Tuning a nanobody against a nucleoside 2-deoxyribosyltransferase-like protein

An aspartate closes the chain of this target, a nucleoside 2-deoxyribosyltransferase-like protein from Chitinophagaceae, and the starting nanobody gathers much of its CDR3 loop around it. Every structure and outcome here is predicted, and none is measured.

Target: MNVFNPPQRVIAHQRKIIFLAGSIEMGAAKEWQQQAIELFDSLIPEEEKNDYLILNPRRPDWDSSWKQAYEDPQFYQQVKWELSSLQKANYVLVYFDPATKSPVSMLELGAFHHKAIVVCPDGFWRKGNIDIFCEEFLIKQVADLENAVKLIVAD

Starting nanobody: QVQLVESGGGSVQAGGSLRLSCAASGNTFRLYSMGWFRQAPGKEREGVAALNTKDGKTYYADSVKGRFTVSLDNAKNTVYLQMNSLKPEDTALYYCAAVSWRLLRRPLNPALYDYWGQGTQVTVSA

The predicted pose of the binder on its target:
């Protein structure tokens, strides 16, 4: 399976494209994206692995000195990459780390809810909002990353 | 919430036809995949036919291709299964199911569906 990070150009020829939407919080979130990638690698049958593309917005070379503002070219490029990737994805896996507030992940859930699978552990500061939102919009919410990956792989 | 109600089941002789209906109600505009499943006594539930409600793409089990047709009436939020050339091995309890996302590769996998009807019996006599 292929894993792409920004700013890598995405030419999506794969049949199953997954965007890892969720807590990053300047590294405050645990490495849940790597956990998800490892789960995909272990759970996808070998003959199907070439059909998967994982789009991971979390990058090790993120510079915390970049302004999170429209005029900052590095930030603008990152956000455009994320939005383009969200539009290309077949599944948006949204993980809410209880150690974070993740306001952008909540915004992305609202915009792409029709293809979202949500993992929101107890302790997330707005879990009540997430749970009610998912119920109202019929958004798939599962208990943990393993269940989310299994569901995607079962398709 | 979403509710699914099947109708149109019954008994027919081999070679006959039946048309099943599945009326969906509630928050139905969020349903992207709908399908028909069946379970014969002592067997596992299996996918029969499915469709994507937004683009109309259809999927069929090999055992029913050319004999069964799934279709959607968007105005009535109703999915149909036209079953022609029925065989005794088509005898089963038939279920309608739906899920709120677009299935890509295995739309006949019952484990992917969240909303289920009560089922309607189809019996095909030799």
């Amino acid at each position: 399976m292929n894993v792409f990070n920004p700013p890598q150009r995405v030419i999506a020829h794969q049949r199953k494209i997954i965007f890892l939407a969720g807590s990053i919080e300047m590294g405050a979130a645990k490495e849940w994206q790597q956990q998800a990638i490892e789960l995909f690698d272990s759970l996808i049958p070998e003959e199907e692995k070439n059909d998967y593309l994982i789009l991971n917005p979390r990058r090790p070379d993120w510079d915390s000195s970049w302004k999170q503002a429209y005029e900052d070219p590095q930030f603008y490029q990152q956000v455009k990459w994320e939005l383009s990737s969200l539009q290309k994805a077949n599944y948006v896996l949204v993980y809410f780390d209880p150690a974070t507030k993740s306001p952008v992940s909540m915004l992305e859930l609202g915009a792409f809810h029709h293809k979202a699978i949500v993992v929101c552990p107890d302790g997330f500061w707005r879990k009540g909002n997430i749970d009610i939102f998912c119920e109202e919009f019929l958004i798939k919410q599962v208990a943990d990353l393993e269940n989310a990956v299994k569901l995607i792989v079962a398709d | 919430q979403v509710q699914l109600v099947e109708s149109g089941g019954g008994s027919v002789q081999a070679g006959g036809s039946l048309r099943l209906s599945c009326a969906a109600s509630g928050n139905t505009f969020r349903l992207y995949s709908m399908g028909w499943f069946r379970q014969a006594p002592g067997k596992e539930r299996e996918g029969v036919a499915a469709l994507n409600t937004k683009d109309g793409k259809t999927y069929y089990a090999d055992s029913v291709k050319g004999r069964f047709t799934v279709s959607l009436d968007n105005a009535k939020n109703t999915v149909y299964l036209q079953m022609n050339s029925l065989k005794p091995e088509d005898t089963a309890l038939y279920y309608c199911a739906a899920v709120s996302w677009r299935l890509l590769r295995r739309p006949l996998n019952p484990a992917l569906y969240d909303y289920w009807g009560q089922g309607t019996q189809v019996t095909v006599s030799a």

Numbering runs sequentially along each chain, not by an antibody scheme. In CDR3, the binder's Leu104, Arg105 and Arg106 hydrogen-bond through their backbones to that aspartate, the target's Asp155. CDR1 lies against the target's His114, Phe137 and Leu138. Every substitution is in the binder, and each mutant is built on and compared with the running best, initially the starting design.

1. Q: What happens with leucine 103 to glycine, arginine 106 to isoleucine and tyrosine 115 to threonine? A: Predicted binding is sharply reduced, with no reliable pose. In the starting design, Leu103 rests on the target's Asp155 and Tyr115 grazes its Leu138. Arg106 forms a salt bridge with the target's Glu48 and hydrogen-bonds to the backbone of its Val153 and Asp155. Isoleucine's side chain can do neither, a plausible cause.

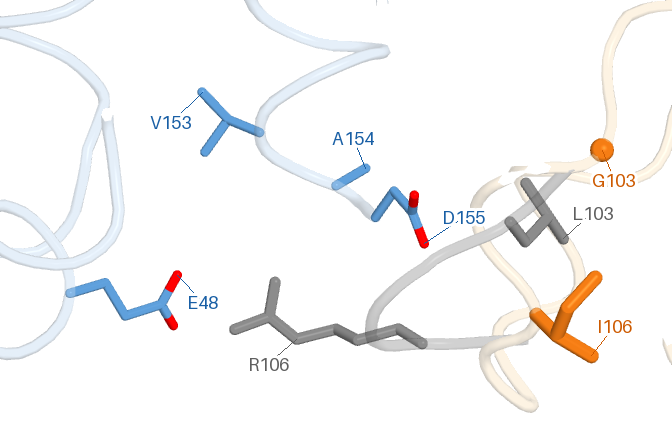
Arginine 106 to isoleucine and leucine 103 to glycine, overlaid on the earlier pose near target Glu48 and Asp155, with old side chains gray, new ones orange and target residues blue. In every panel, a dashed line is a polar contact in that particular model; the text counts only contacts that most of the models share.

2. Q: How about arginine 30 to tyrosine, serine 100 to methionine and tyrosine 115 to valine? A: This is expected to be a much weaker binder, and it has no convincing placement. Arg30 in CDR1 normally leans on the target's Phe137 and Leu138, while Ser100 in CDR3 hydrogen-bonds to that leucine's backbone. Methionine removes the hydroxyl and may crowd the spot.

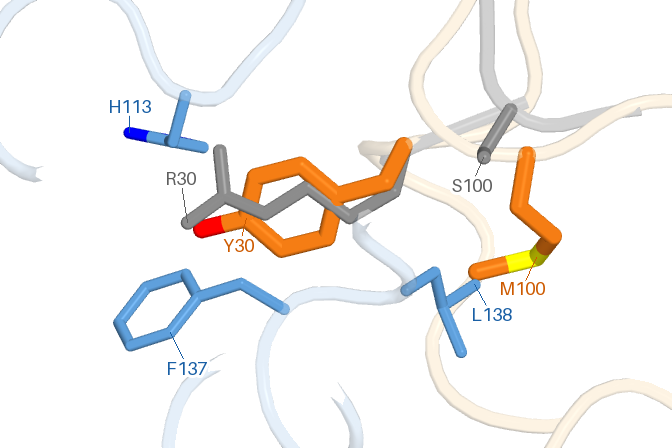
Arginine 30 to tyrosine and serine 100 to methionine, overlaid on the earlier pose beside target Phe137 and Leu138.

3. Q: What do leucine 104 to phenylalanine and tyrosine 115 to glutamine do? A: The modelled interaction gets weaker, and the pose becomes uncertain. Leu104 sits against the target's Asn90 and Tyr91, where a rigid ring may fit less well, although the substitution at 115 could also contribute.

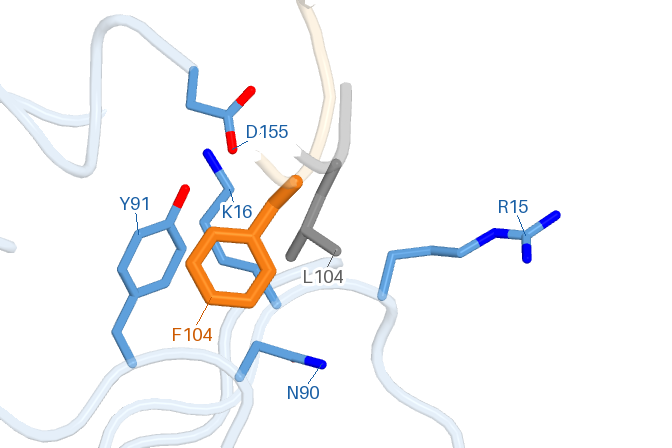
Leucine 104 to phenylalanine, overlaid on the earlier pose near target Asn90, Tyr91 and Asp155.

4. Q: What about arginine 30 to leucine, tyrosine 32 to phenylalanine and arginine 102 to leucine? A: Predicted binding is essentially unchanged. Leu30 keeps the contact with the target's Phe137 and Leu138, and Phe32 still meets its His114. Leu102 adds packing and a backbone hydrogen bond with that histidine, but the binder's Leu103 and Leu104 lose their packing, perhaps cancelling the gain. The starting design stays.

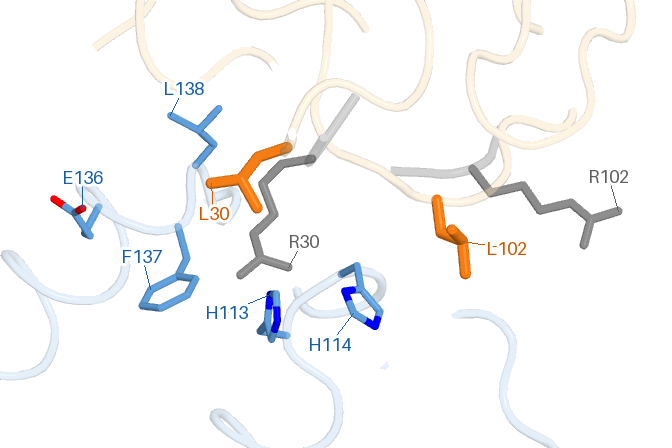
Arginine 30 to leucine and arginine 102 to leucine, with target His114, Phe137 and Leu138.

5. Q: And leucine 104 to glycine with arginine 105 to glycine? A: The pair is computed to be strongly unfavorable, leaving no trustworthy pose. It strips away the Leu104 side chain and the salt bridges from Arg105 to the target's Glu48 and Asp51. Adjacent glycines probably also loosen the backbone that holds the target's Asp155.

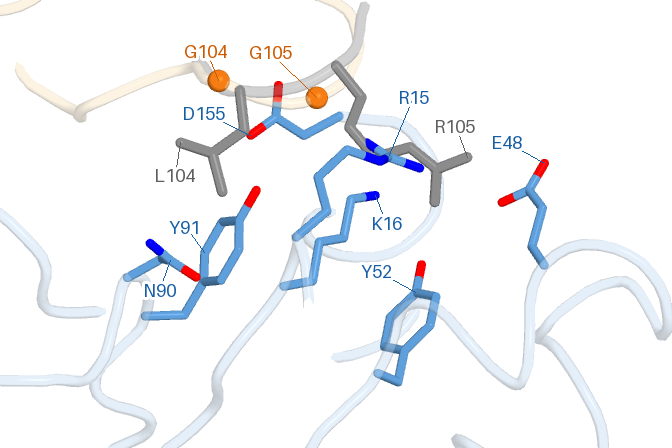
Leucine 104 and arginine 105 to glycine, with target Glu48, Asn90, Tyr91 and Asp155.

6. Q: What comes of arginine 30 to lysine, leucine 31 to isoleucine and leucine 104 to histidine? A: The modelled interaction stays about as strong. The pose shifts, and Lys30 forms a salt bridge with the target's Glu135. Neither Ile31 nor His104 keeps a stable contact, and Ser100 lets go of the target's Leu138. This looks like an even trade, and it is not kept.

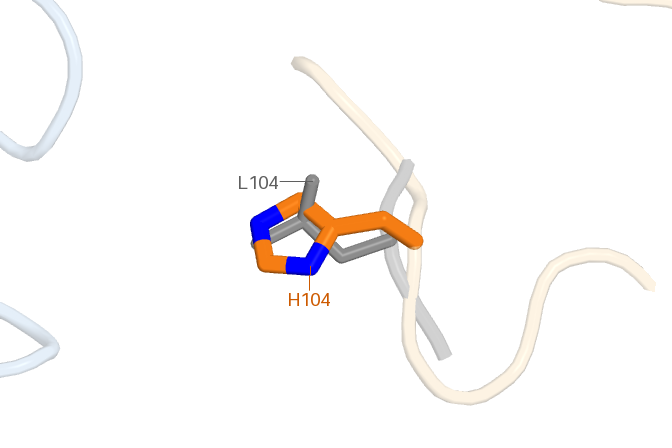
Leucine 104 to histidine, with the old binder overlaid on the new pose and no target residue near enough to draw.

7. Q: How do arginine 30 to tyrosine, arginine 105 to lysine and arginine 106 to tyrosine fare? A: They are predicted to diminish binding greatly, and no dependable pose emerges. Lysine keeps the charge at 105 but offers fewer hydrogen-bond donors, while Tyr106 cannot form a salt bridge with the target's Glu48. Tyr30, shared with mutant 2, is another suspect.

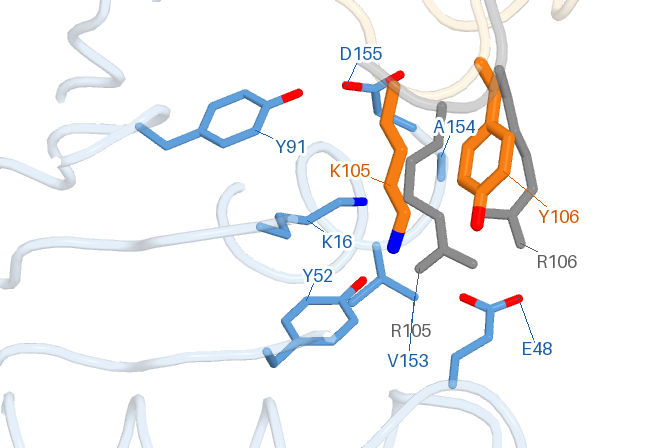
Arginine 106 to tyrosine and arginine 105 to lysine, overlaid on the earlier pose near target Lys16, Glu48 and Asp155.

8. Q: What follows from leucine 103 to arginine, arginine 106 to methionine and aspartate 114 to glutamine? A: Predicted binding is heavily reduced, without a credible pose. Methionine has much of arginine's length but no charge for the target's Glu48, and a new arginine at 103 does not make up for it. Glutamine also gives up the salt bridge from the binder's Asp114 to the target's Lys140.

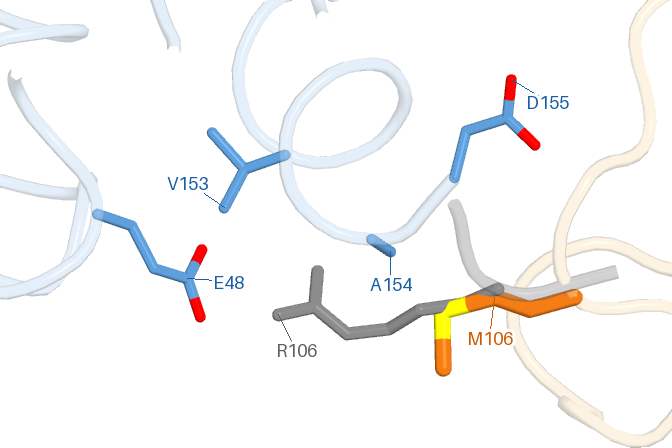
Arginine 106 to methionine, with target Glu48, Val153, Ala154 and Asp155.

9. Q: What about serine 100 to threonine, arginine 106 to isoleucine and asparagine 109 to isoleucine? A: The modelled interaction gets far weaker, and the binder finds no clear placement. Isoleucines cannot reproduce the side-chain hydrogen bonds that Arg106 and Asn109 make to the target's backbone from Val153 to Asp155. Threonine keeps a hydroxyl at 100 but adds bulk.

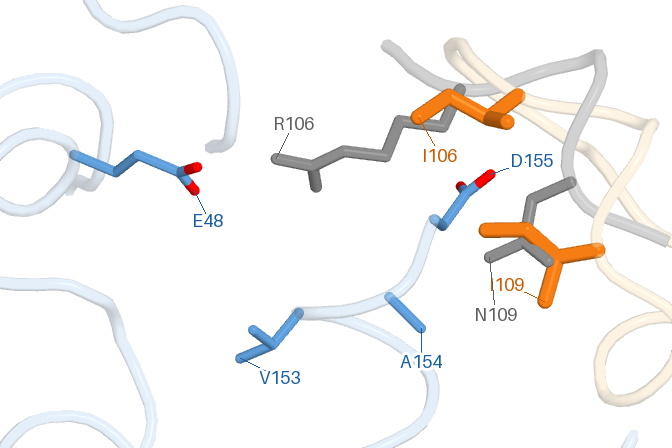
Arginine 106 and asparagine 109 to isoleucine, with target Glu48, Val153, Ala154 and Asp155.

10. Q: What happens with tyrosine 32 to glutamine, threonine 53 to isoleucine and valine 99 to aspartate? A: This is expected to be a stronger binder, and it becomes the running best. Val99 had no lasting contact, whereas Asp99 joins the binder's Asp114 in pairing with the target's Lys140. Trp101 also gains a hydrogen bond to the backbone of the target's Ala116. Gln32 gives up tyrosine's packing on the target's His114, and position 53 in CDR2 stays out of contact. The new salt bridge is a likely contributor, though it is not tested alone.

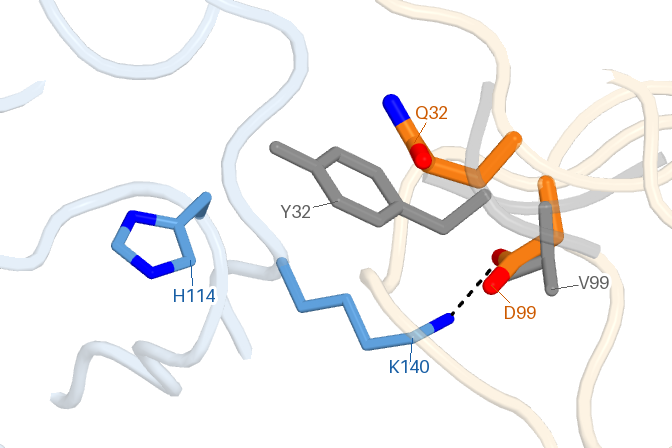
Tyrosine 32 to glutamine and valine 99 to aspartate, with target His114 and Lys140.

11. Q: And serine 100 to glycine, aspartate 114 to isoleucine and tyrosine 115 to serine? A: Predicted binding is improved, so all three carry forward. The contacts do little to explain it. Gly100 loses the hydrogen bond to the target's Leu138, Ser115 no longer touches that residue, and Ile114 swaps a salt bridge for glancing contacts. The binder's Asn27 does gain a hydrogen bond to the target's Glu136, and Asp99 may make a second acid near the target's Lys140 unnecessary.

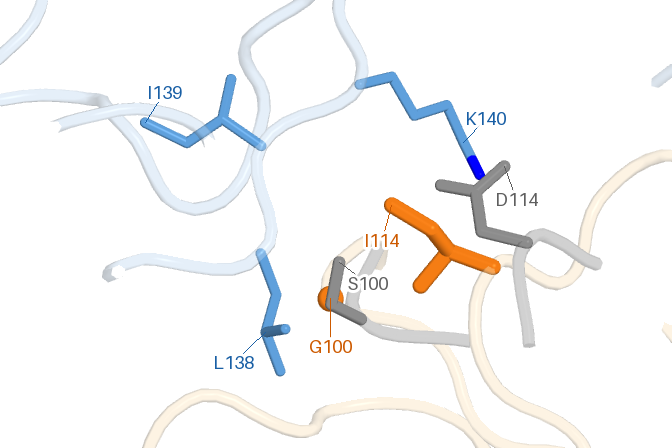
Serine 100 to glycine and aspartate 114 to isoleucine, with target Leu138, Ile139 and Lys140.

12. Q: What do arginine 30 to glutamate and glycine 100 to serine do? A: Together they are predicted to boost binding, giving a new running best. Glu30 hydrogen-bonds to the target's His113 and lies against its Phe137 and Leu138. Ser100 restores the bond to that leucine's backbone, and Ile114 settles onto the target's Lys140, though Asn27 loses its recent hydrogen bond. Either substitution could be responsible.

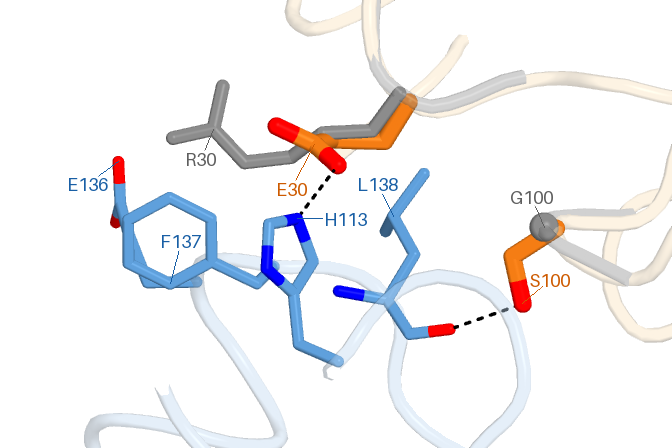
Arginine 30 to glutamate and glycine 100 to serine, with target His113, Phe137 and Leu138.

13. Q: How about serine 100 to tyrosine, leucine 103 to alanine and isoleucine 114 to valine? A: The set is computed to be highly unfavorable. Tyr100 touches the target's Leu138 without the hydrogen bond, Ala103 leaves its Asp155, and Val114 only brushes its Lys140. In CDR1, Glu30 loses the target's His113 and Phe137, and Gln32 loses a bond it has acquired to the backbone of the target's His114. The large ring may be pushing CDR1 away.

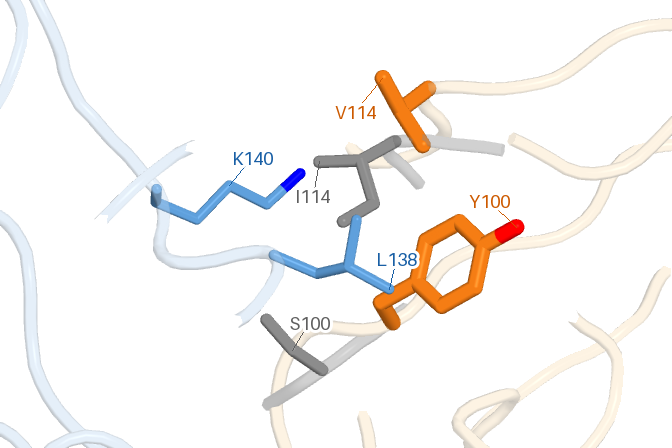
Serine 100 to tyrosine and isoleucine 114 to valine, with target Leu138 and Lys140.

14. Q: What comes of serine 100 to glycine and leucine 103 to glycine? A: Predicted binding is about the same, and the running best stands. Gly100 trades the target's Leu138 for a backbone hydrogen bond to its His114. Positions 103 and 104 lose packing, while the binder's Gln1 gains backbone bonds to the target's Glu135 and Glu136. Leu103 thus seems dispensable here, which points toward the other substitutions in mutants 1 and 13.

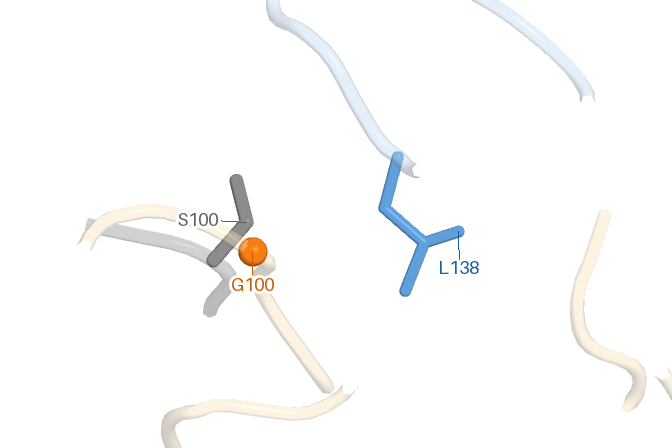
Serine 100 to glycine, beside target Leu138.

15. Q: What about glutamate 30 to leucine and tryptophan 101 to isoleucine? A: The modelled interaction gets stronger, and both are kept. Leu30 drops the hydrogen bond to the target's His113 but offers a nonpolar side chain to its Phe137 and Leu138. Ile101 retains the target's Tyr91, Lys115 and Ile117 while giving up tryptophan's wider reach and its bond to the target's Ala116. The lost contacts cannot explain the gain, so an easier hydrophobic fit is only a guess.

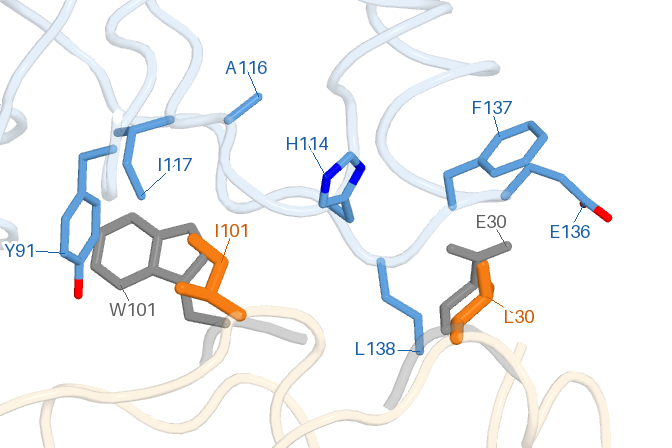
Tryptophan 101 to isoleucine and glutamate 30 to leucine, with target Tyr91, Ile117, Phe137 and Leu138.

Mutant 15 is the overall best, with a confidently modelled interface and much stronger predicted binding than the start. It differs by Leu30, Gln32, Ile53, Asp99, Ile101, Ile114 and Ser115.

Final nanobody: QVQLVESGGGSVQAGGSLRLSCAASGNTFLLQSMGWFRQAPGKEREGVAALNIKDGKTYYADSVKGRFTVSLDNAKNTVYLQMNSLKPEDTALYYCAADSIRLLRRPLNPALYISWGQGTQVTVSA

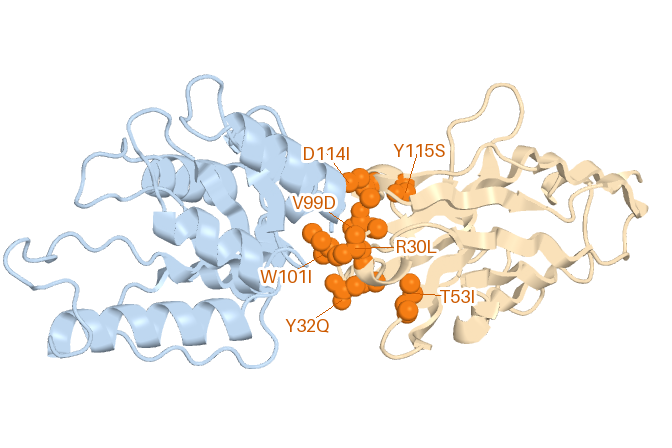
The final complex, with the target pale blue, the binder pale orange and side chains that differ from the start as orange spheres.

For this target, the predictions favor arginines at binder positions 105 and 106, which pair with the target's Asp51 and Glu48 and hold its terminal Asp155, with Leu104 and Asn109 alongside. They also favor an acid at 99 for the target's Lys140, isoleucine at 114 beside it, and aliphatic side chains at 30 and 101 for the target's Phe137–Leu138 and Tyr91–Ile117 patches. Position 100 does best small, as serine or glycine. Avoid replacing either arginine, enlarging position 100 or putting tyrosine at 30. Every such mutant is expected to bind far more weakly, although each carries other substitutions too.